The target is a phage zinc finger domain-containing DNA-binding protein from Mycobacteriaceae.

Target sequence: MSVNAGGPAEQPEGGSTGLAGGHRRREVAAALQVACPVPTCGAQPGQPCTIRRHHGPDARHRARIEVARPRKPQPAPWPVDGAGLLLLCQQCWQEISGDGYATANHRAAFMRGKALLAWRRDNPGVDVRRGPAPVPWRLVHRACDNGRRDDDFRIDARYLRNACQLLHLSVRLTGKQWVPNTDWAALVAHIMRASAAPEPETAAAAQRRAEAAKRAVPQEDQDG

Starting minibinder: SDEDDAGLPIPERKSRKAKRLRAEAIALMERLFYLQHAGREKDKAEIRQIQARLKEILAEYQAL

Here is the predicted structure of the unmutated complex.
């Protein structure tokens, strides 16, 4: 689900890093010079935004202010190996060439983190891999996501098109406190293995076998 | 290694380097998550080193 919850983006806010109203007024004035990107607003250059519960000649949607700011440069993707990544849907095992995403349940990741802490206190010295399992990432077509939940975190497949994008995303995700409670590294390995296969059908067959083997085998630590 | 690639055409050298960087990144992420889940004080320095190396790998990859 989109995080665009629709609240008015902008009221005059005094909370940003102690900057005085003069700096805020310059941002508002700069935002006036561009059209508002909010579709339901439609303000043209020179016109204030229409914002629910906030009116006035200085009204500006936050998105409009962001558009008026100088953009931070984005790293250019470098062509390496010449080919994009092969993204295989883990539900139907066909390529995601259009509408799809990588997804993991955000709330479950936090709950696993709490469960892991409790488990470690009860099992000192035991290998953590024998504790609560990480929350799985799923790579799926939108139409194949039968277990979709409102609190799922989703990364559109367009951000996973090549290895540079995947590495860039991975570095960013390792900075999020909830991501270590997931199997993100396993998803990266899955994508890289699929993309190294000589043909998509060979990659899909190998992945189906690996998934079937995971489900068929009880936990490896059925000690002796 | 970079030394073993000497004499290869530039695109092939870049391709081999890219494969090594990807493999290293995957192994480091797996190690990182394991260490973070283990939560041991003695591993904090290694965690920081892995995080730094992952950023270096990204920069090297982007420069290929």
């Amino acid at each position: 689900m989109s995080v665009n919850a629709g609240g008015p983006a902008e009221q005059p806010e005094g909370g940003s890093t102690g900057l005085a109203g003069g700096h805020r007024r310059r941002e508002v004035a700069a935002a006036l010079q561009v059209a508002c990107p909010v579709p339901t607003c439609g303000a043209q250059p020179g016109q204030p935004c229409t914002i629910r519960r906030h009116h006035g000649p200085d009204a500006r949607h936050r998105a409009r202010i962001e558009v008026a700011r100088p953009r931070k440069p984005q790293p250019a993707p470098w062509p390496v190996d010449g080919a994009g990544l092969l993204l295989l849907c883990q539900q139907c095992w066909q390529e995601i060439s259009g509408d799809g995403y990588a997804t993991a349940n955000h709330r479950a990741a936090f709950m696993r983190g709490k469960a892991l802490l409790a488990w470690r206190r009860d099992n000192p010295g035991v290998d953590v891999r024998r504790g609560p399992a990480p929350v799985p990432w799923r790579l799926v077509h939108r139409a194949c996501d039968n277990g979709r939940r409102d609190d799922d975190f989703r990364i559109d497949a367009r951000y996973l098109r090549n290895a540079c994008q995947l590495l860039h995303l991975s570095v960013r995700l390792t900075g999020k406190q909830w991501v270590p409670n997931t199997d993100w590294a396993a998803l990266v390995a899955h994508i890289m293995r699929a993309s190294a296969a000589p043909e998509p059908e060979t990659a899909a067959a190998a992945q189906r076998r690996a998934e079937a083997a995971k489900r068929a085998v009880p936990q490896e630590d059925q000690d002796g | 290694s970079d030394e073993d690639d000497a004499g290869l055409p530039i695109p092939e050298r870049k391709s081999r380097k890219a494969k090594r960087l990807r493999a290293e990144a995957i192994a480091l992420m797996e190690r990182l998550f394991y260490l973070q889940h283990a939560g041991r004080e003695k591993d904090k320095a290694e965690i920081r080193q892995i995080q730094a190396r992952l950023k270096e790998i990204l920069a090297e990859y982007q420069a290929l």

Every structure and binding outcome here is computed rather than measured.

With Q51S in place, the binder is predicted to bind worse. Gln51, on its second helix, only grazes target Thr174, and the shorter serine makes no lasting contact, so even that light touch may be useful. The starting design remains the incumbent.

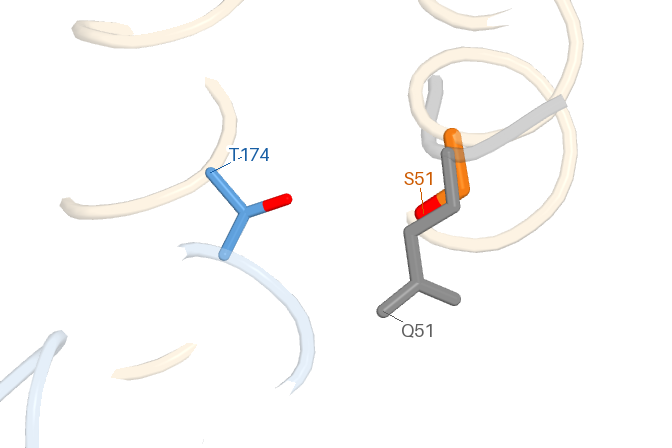
Q51S beside target Thr174, with the old side chain gray, the new one orange and target residues blue. Throughout, dashed lines are the polar contacts of just the one model drawn; the discussion ignores those that don't recur across predictions.

Our next candidate is K14V+S15A, and its modelled binding is stronger than the incumbent's. On the binder's first helix, Val14 rests against target Val80, which lysine only brushed, while position 15 trades a faint contact with target Asp81 for one with Val80. Nonpolar side chains may suit this loop, though we cannot credit either replacement alone. Both are carried forward.

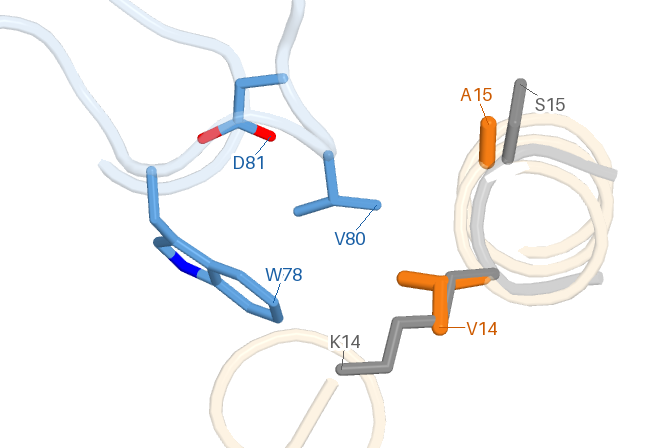
K14V+S15A near target Trp78, Val80 and Asp81.

I26V+L64F is flagged for a predicted affinity loss. Binder Ile26, in the first helix, nestles against target Val188, Ala189 and Met192, whereas the smaller valine keeps only Ala189. At the binder's tail, Phe64 settles on target Val80, apparently without making up the difference.

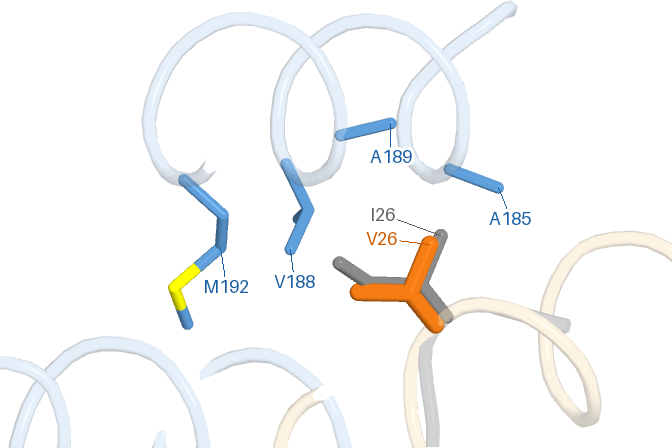
I26V with target Ala185, Val188, Ala189 and Met192.

The thing to know about I26L is that it greatly weakens the modelled interaction. Leucine keeps target Ala189 and Met192 but misses Val188. Elsewhere, binder Met29 loses target Thr174, and binder His37 exchanges target Leu116 for Pro134. Since leucine and isoleucine are the same size, shape probably matters here.

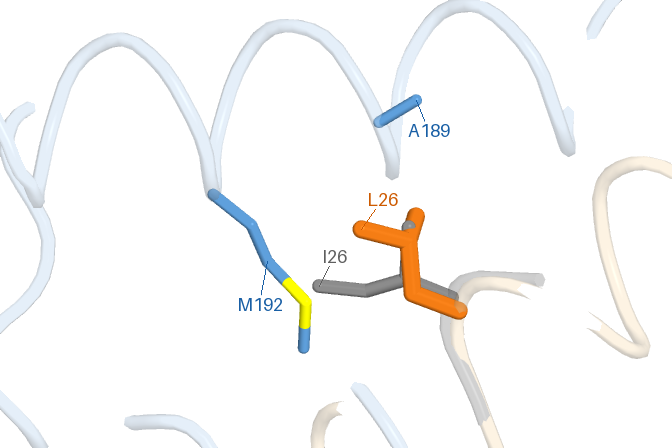
I26L with target Ala189 and Met192, the old binder laid onto the new pose.

If we introduce E30F, we expect much looser binding. Glu30, on the binder's first helix, hardly reaches target Ala185, while phenylalanine lies across Ala185 and Ala186. That looks like a reasonable nonpolar match, so the contacts do not explain the loss.

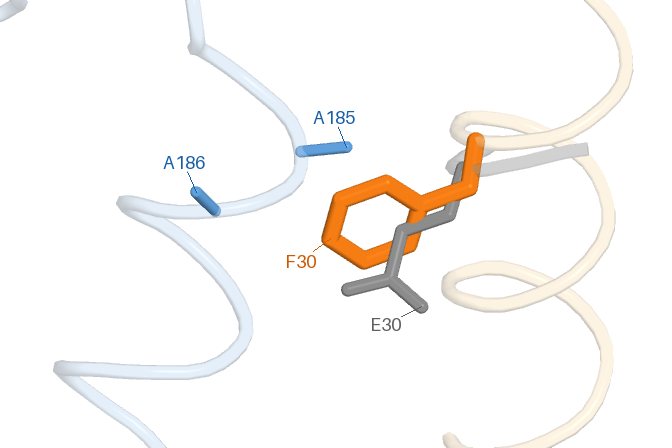
E30F beside target Ala185 and Ala186.

If you make R22D, predicted binding goes down sharply. Both side chains at this first-helix position touch target Met192, but binder Val14 slips off target Val80, and binder His37 loses its backbone hydrogen bond to target Arg120. A short, negatively charged residue may sit poorly beside a greasy surface.

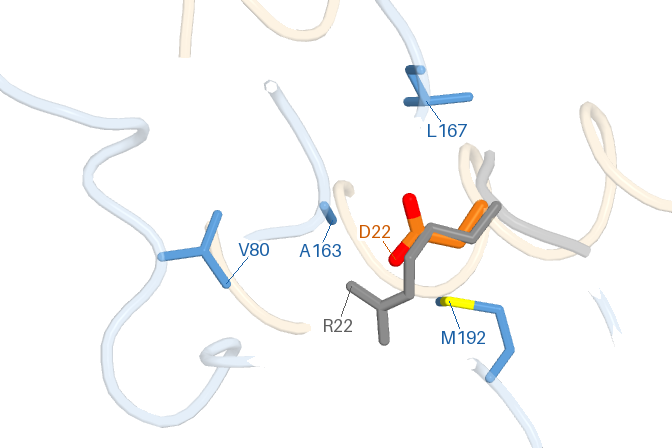
R22D among target Val80, Ala163, Leu167 and Met192.

With E30D+F33L in place, the binder is expected to bind far worse. Position 30 still only skims target Ala185. Binder Phe33, however, spans target Thr174, Val179, Pro180, Trp184 and Ala185, and leucine retains just Pro180 and Ala185. Losing the broad ring is the likelier cause, although the pair does not isolate it.

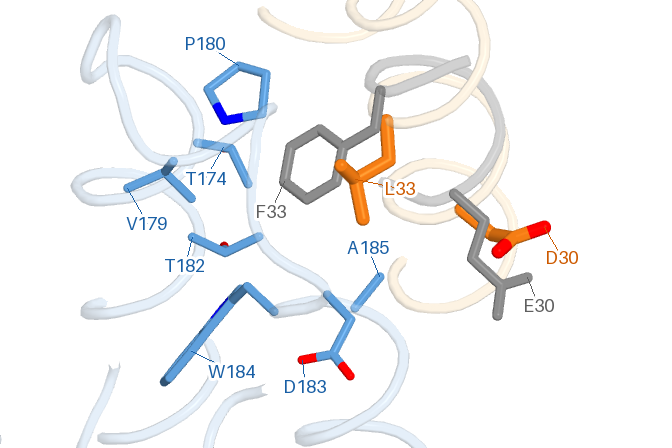
E30D+F33L with target Thr174, Val179, Pro180, Trp184 and Ala185.

For the candidate Y61L+Q62S, computed binding is much weaker than the incumbent's. On the binder's second helix, Tyr61 covers target Ala163, Cys164 and Leu167, while Gln62 lightly meets target Cys164 and His168. The candidate cannot be placed reliably on the target, so we can only suspect that the missing ring is responsible.

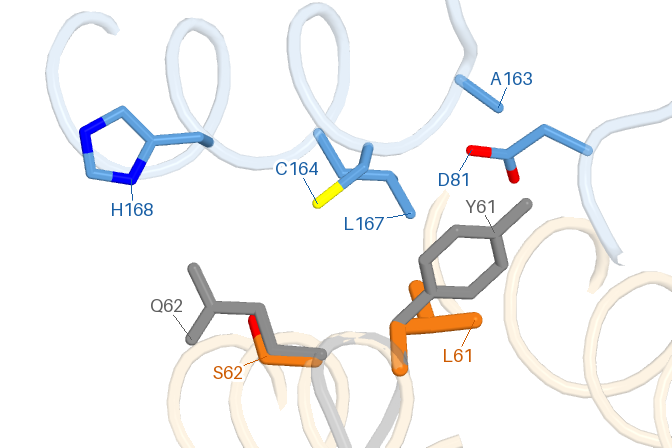
Y61L+Q62S laid onto the earlier pose, near target Ala163, Cys164, Leu167 and His168.

The flag on L58Q+Y61D is a large predicted affinity loss. Binder Leu58 sits against target Leu167, His168 and Val171, and glutamine gives up Leu167. Binder Asp61 holds only Leu167, and the binder's Val14 and Arg22 lose their packing too. Together, these polar replacements seem ill suited to a largely nonpolar helix face.

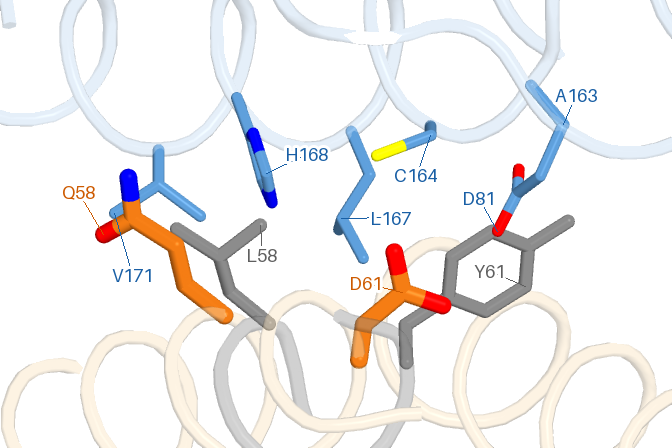
L58Q+Y61D with target Ala163, Cys164, Leu167, His168 and Val171.

What to know about R22M is that it strengthens the predicted interaction. Methionine keeps target Met192 and adds Ala163 and Leu167, bridging two target helices. Binder Met29 also gains target Ala185, though binder Val14 leaves target Val80. A flexible, uncharged chain plausibly fits this patch better than arginine or aspartate. This candidate becomes the incumbent.

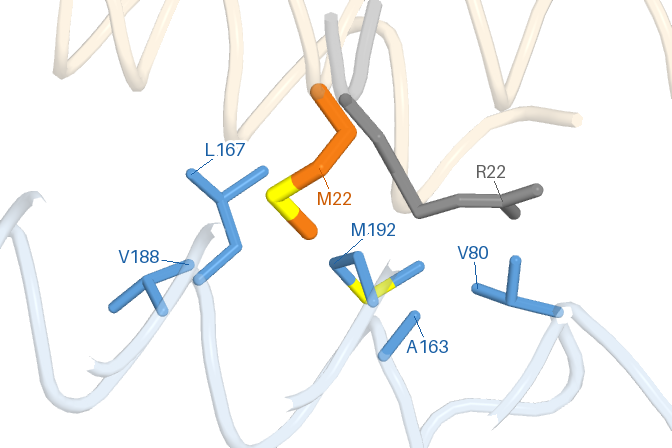
R22M among target Ala163, Leu167, Val188 and Met192.

If we introduce V14K+E30F, the prediction is tighter binding, and both replacements are kept. The restored binder Lys14 brushes target Val80, where valine no longer had a stable contact. Binder Phe30 covers target Ala185 and Ala186, just as when E30F fared so badly. Its effect apparently depends on position 14, position 22 or both, but its contacts do not show why.

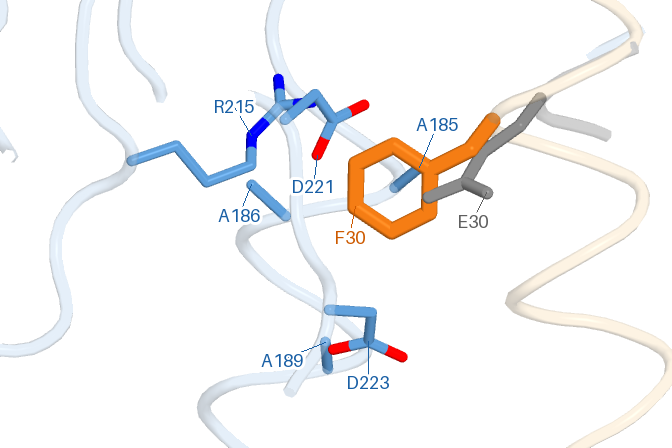
E30F with target Ala185, Ala186, Ala189 and Arg215.

If you make F30L+L58R, modelled binding falls steeply. Binder Leu30 holds target Ala185 but drops Ala186, while binder Phe33 picks up Ala185. Binder Arg58 keeps leucine's target partners, Leu167, His168 and Val171, yet brings a charge among them. Either the reduced coverage or that charge could be costly.

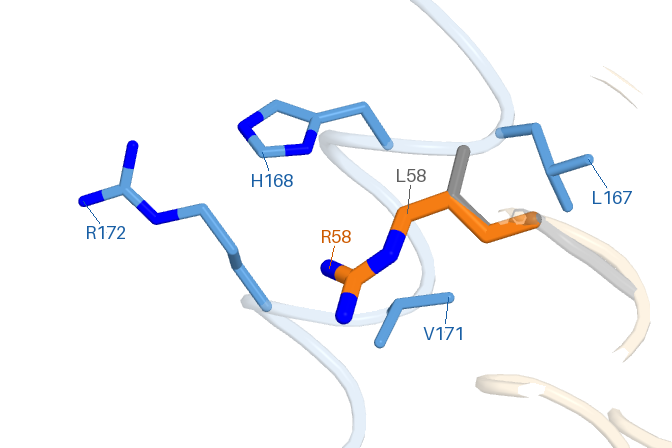
L58R with target Leu167, His168, Val171 and Arg172, the old binder laid onto the new pose.

With F30W+Q51Y in place, the binder is predicted to bind much worse. Binder Trp30 keeps target Ala185 and Ala186, and binder Tyr51 leans on target Thr174 and hydrogen bonds to its backbone. Binder Met22 gains target Trp78, while binder Ile57 loses target Leu167. These contacts offer no clear reason for so large a drop.

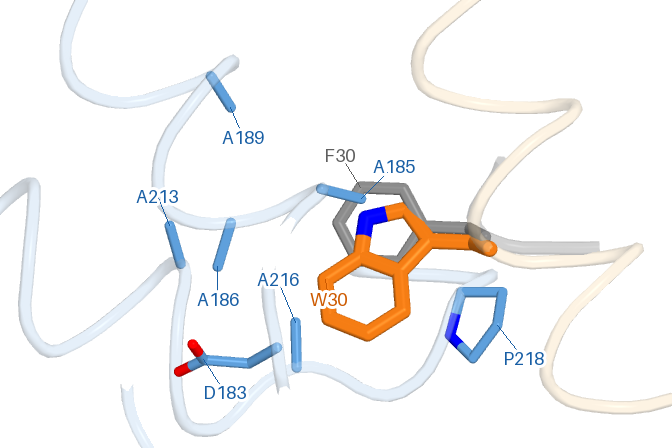
F30W near target Asp183, Ala185, Ala186 and Pro218.

Now consider F30W+A38V, whose computed binding is weaker than the incumbent's. Tryptophan reaches target Asp183 as well as both alanines, and binder Val38 forms a backbone hydrogen bond to target Arg120, which alanine only grazed. Further contacts appear elsewhere, without a net benefit. Tryptophan may be too bulky, but it is never tested alone.

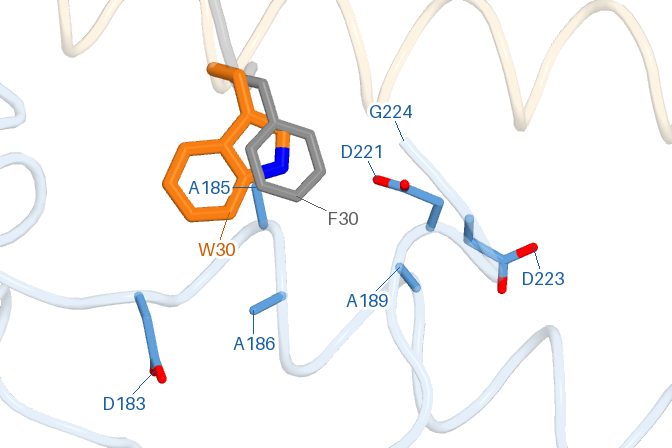
F30W near target Asp183, Ala185, Ala186 and Asp221.

L64G is flagged for an expected loss of affinity. Neither leucine nor glycine at the binder's tail holds a steady contact with the target, so the contacts leave this unexplained. Glycine might loosen the end of the adjoining helix.

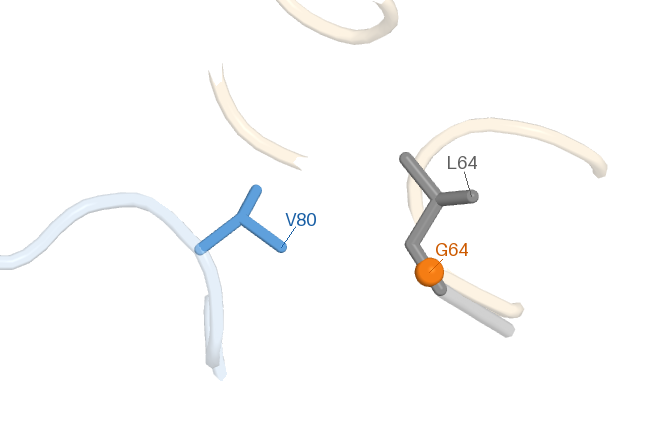
L64G with target Val80.

The thing to know about A15S+F30E is that it weakens the modelled interaction. Binder Ser15 skims target Pro77 and Trp78 besides Val80, while binder Glu30 abandons the packing on target Ala185 and Ala186. That fits a useful role for phenylalanine in this background, though serine may share the blame.

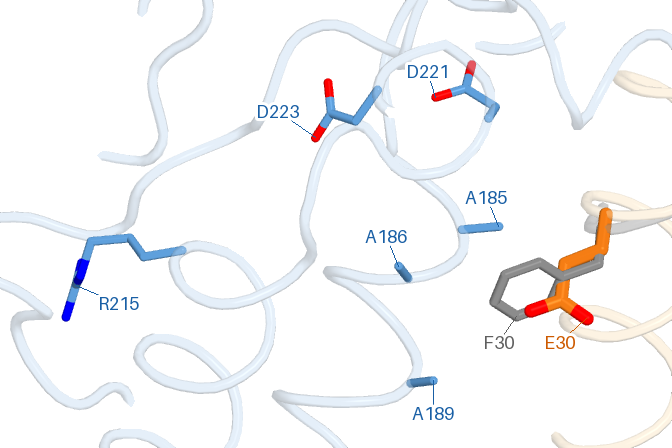
F30E with target Ala185, Ala186, Ala189 and Arg215.

The best design overall carries S15A+R22M+E30F, with Lys14 restored. Its interface is confidently modelled, and it is predicted to bind far better than the start.

Its sequence: SDEDDAGLPIPERKARKAKRLMAEAIALMFRLFYLQHAGREKDKAEIRQIQARLKEILAEYQAL

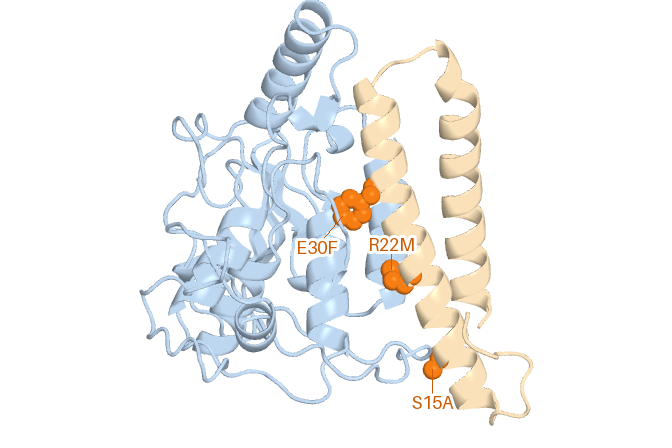
The final complex, target pale blue and binder pale orange, with side chains that differ from the start as orange spheres.

So what does this target want? The predictions favor well-fitted nonpolar side chains along the binder's first helix: methionine at 22 for target Ala163, Leu167 and Met192, isoleucine at 26 for target Val188, Ala189 and Met192, and phenylalanine at 33 for the patch around target Pro180 and Trp184. Phenylalanine at 30 covers target Ala185 and Ala186, but is favored only in the background with binder Lys14 and Met22. On the second helix, Leu58 and Tyr61 cover the face around target Leu167. Binder Met29, Leu32, Tyr34, Gln36, Ile57 and the hydrogen-bonding His37 also make contact, though no candidate replaces them.

The predictions argue against aspartate at 22, reshaping 26 and glycine at 64. With less certainty, because those replacements come in pairs, they also disfavor shrinking the rings at 33 and 61, tryptophan at 30, polar residues at 58 and a charge at 61.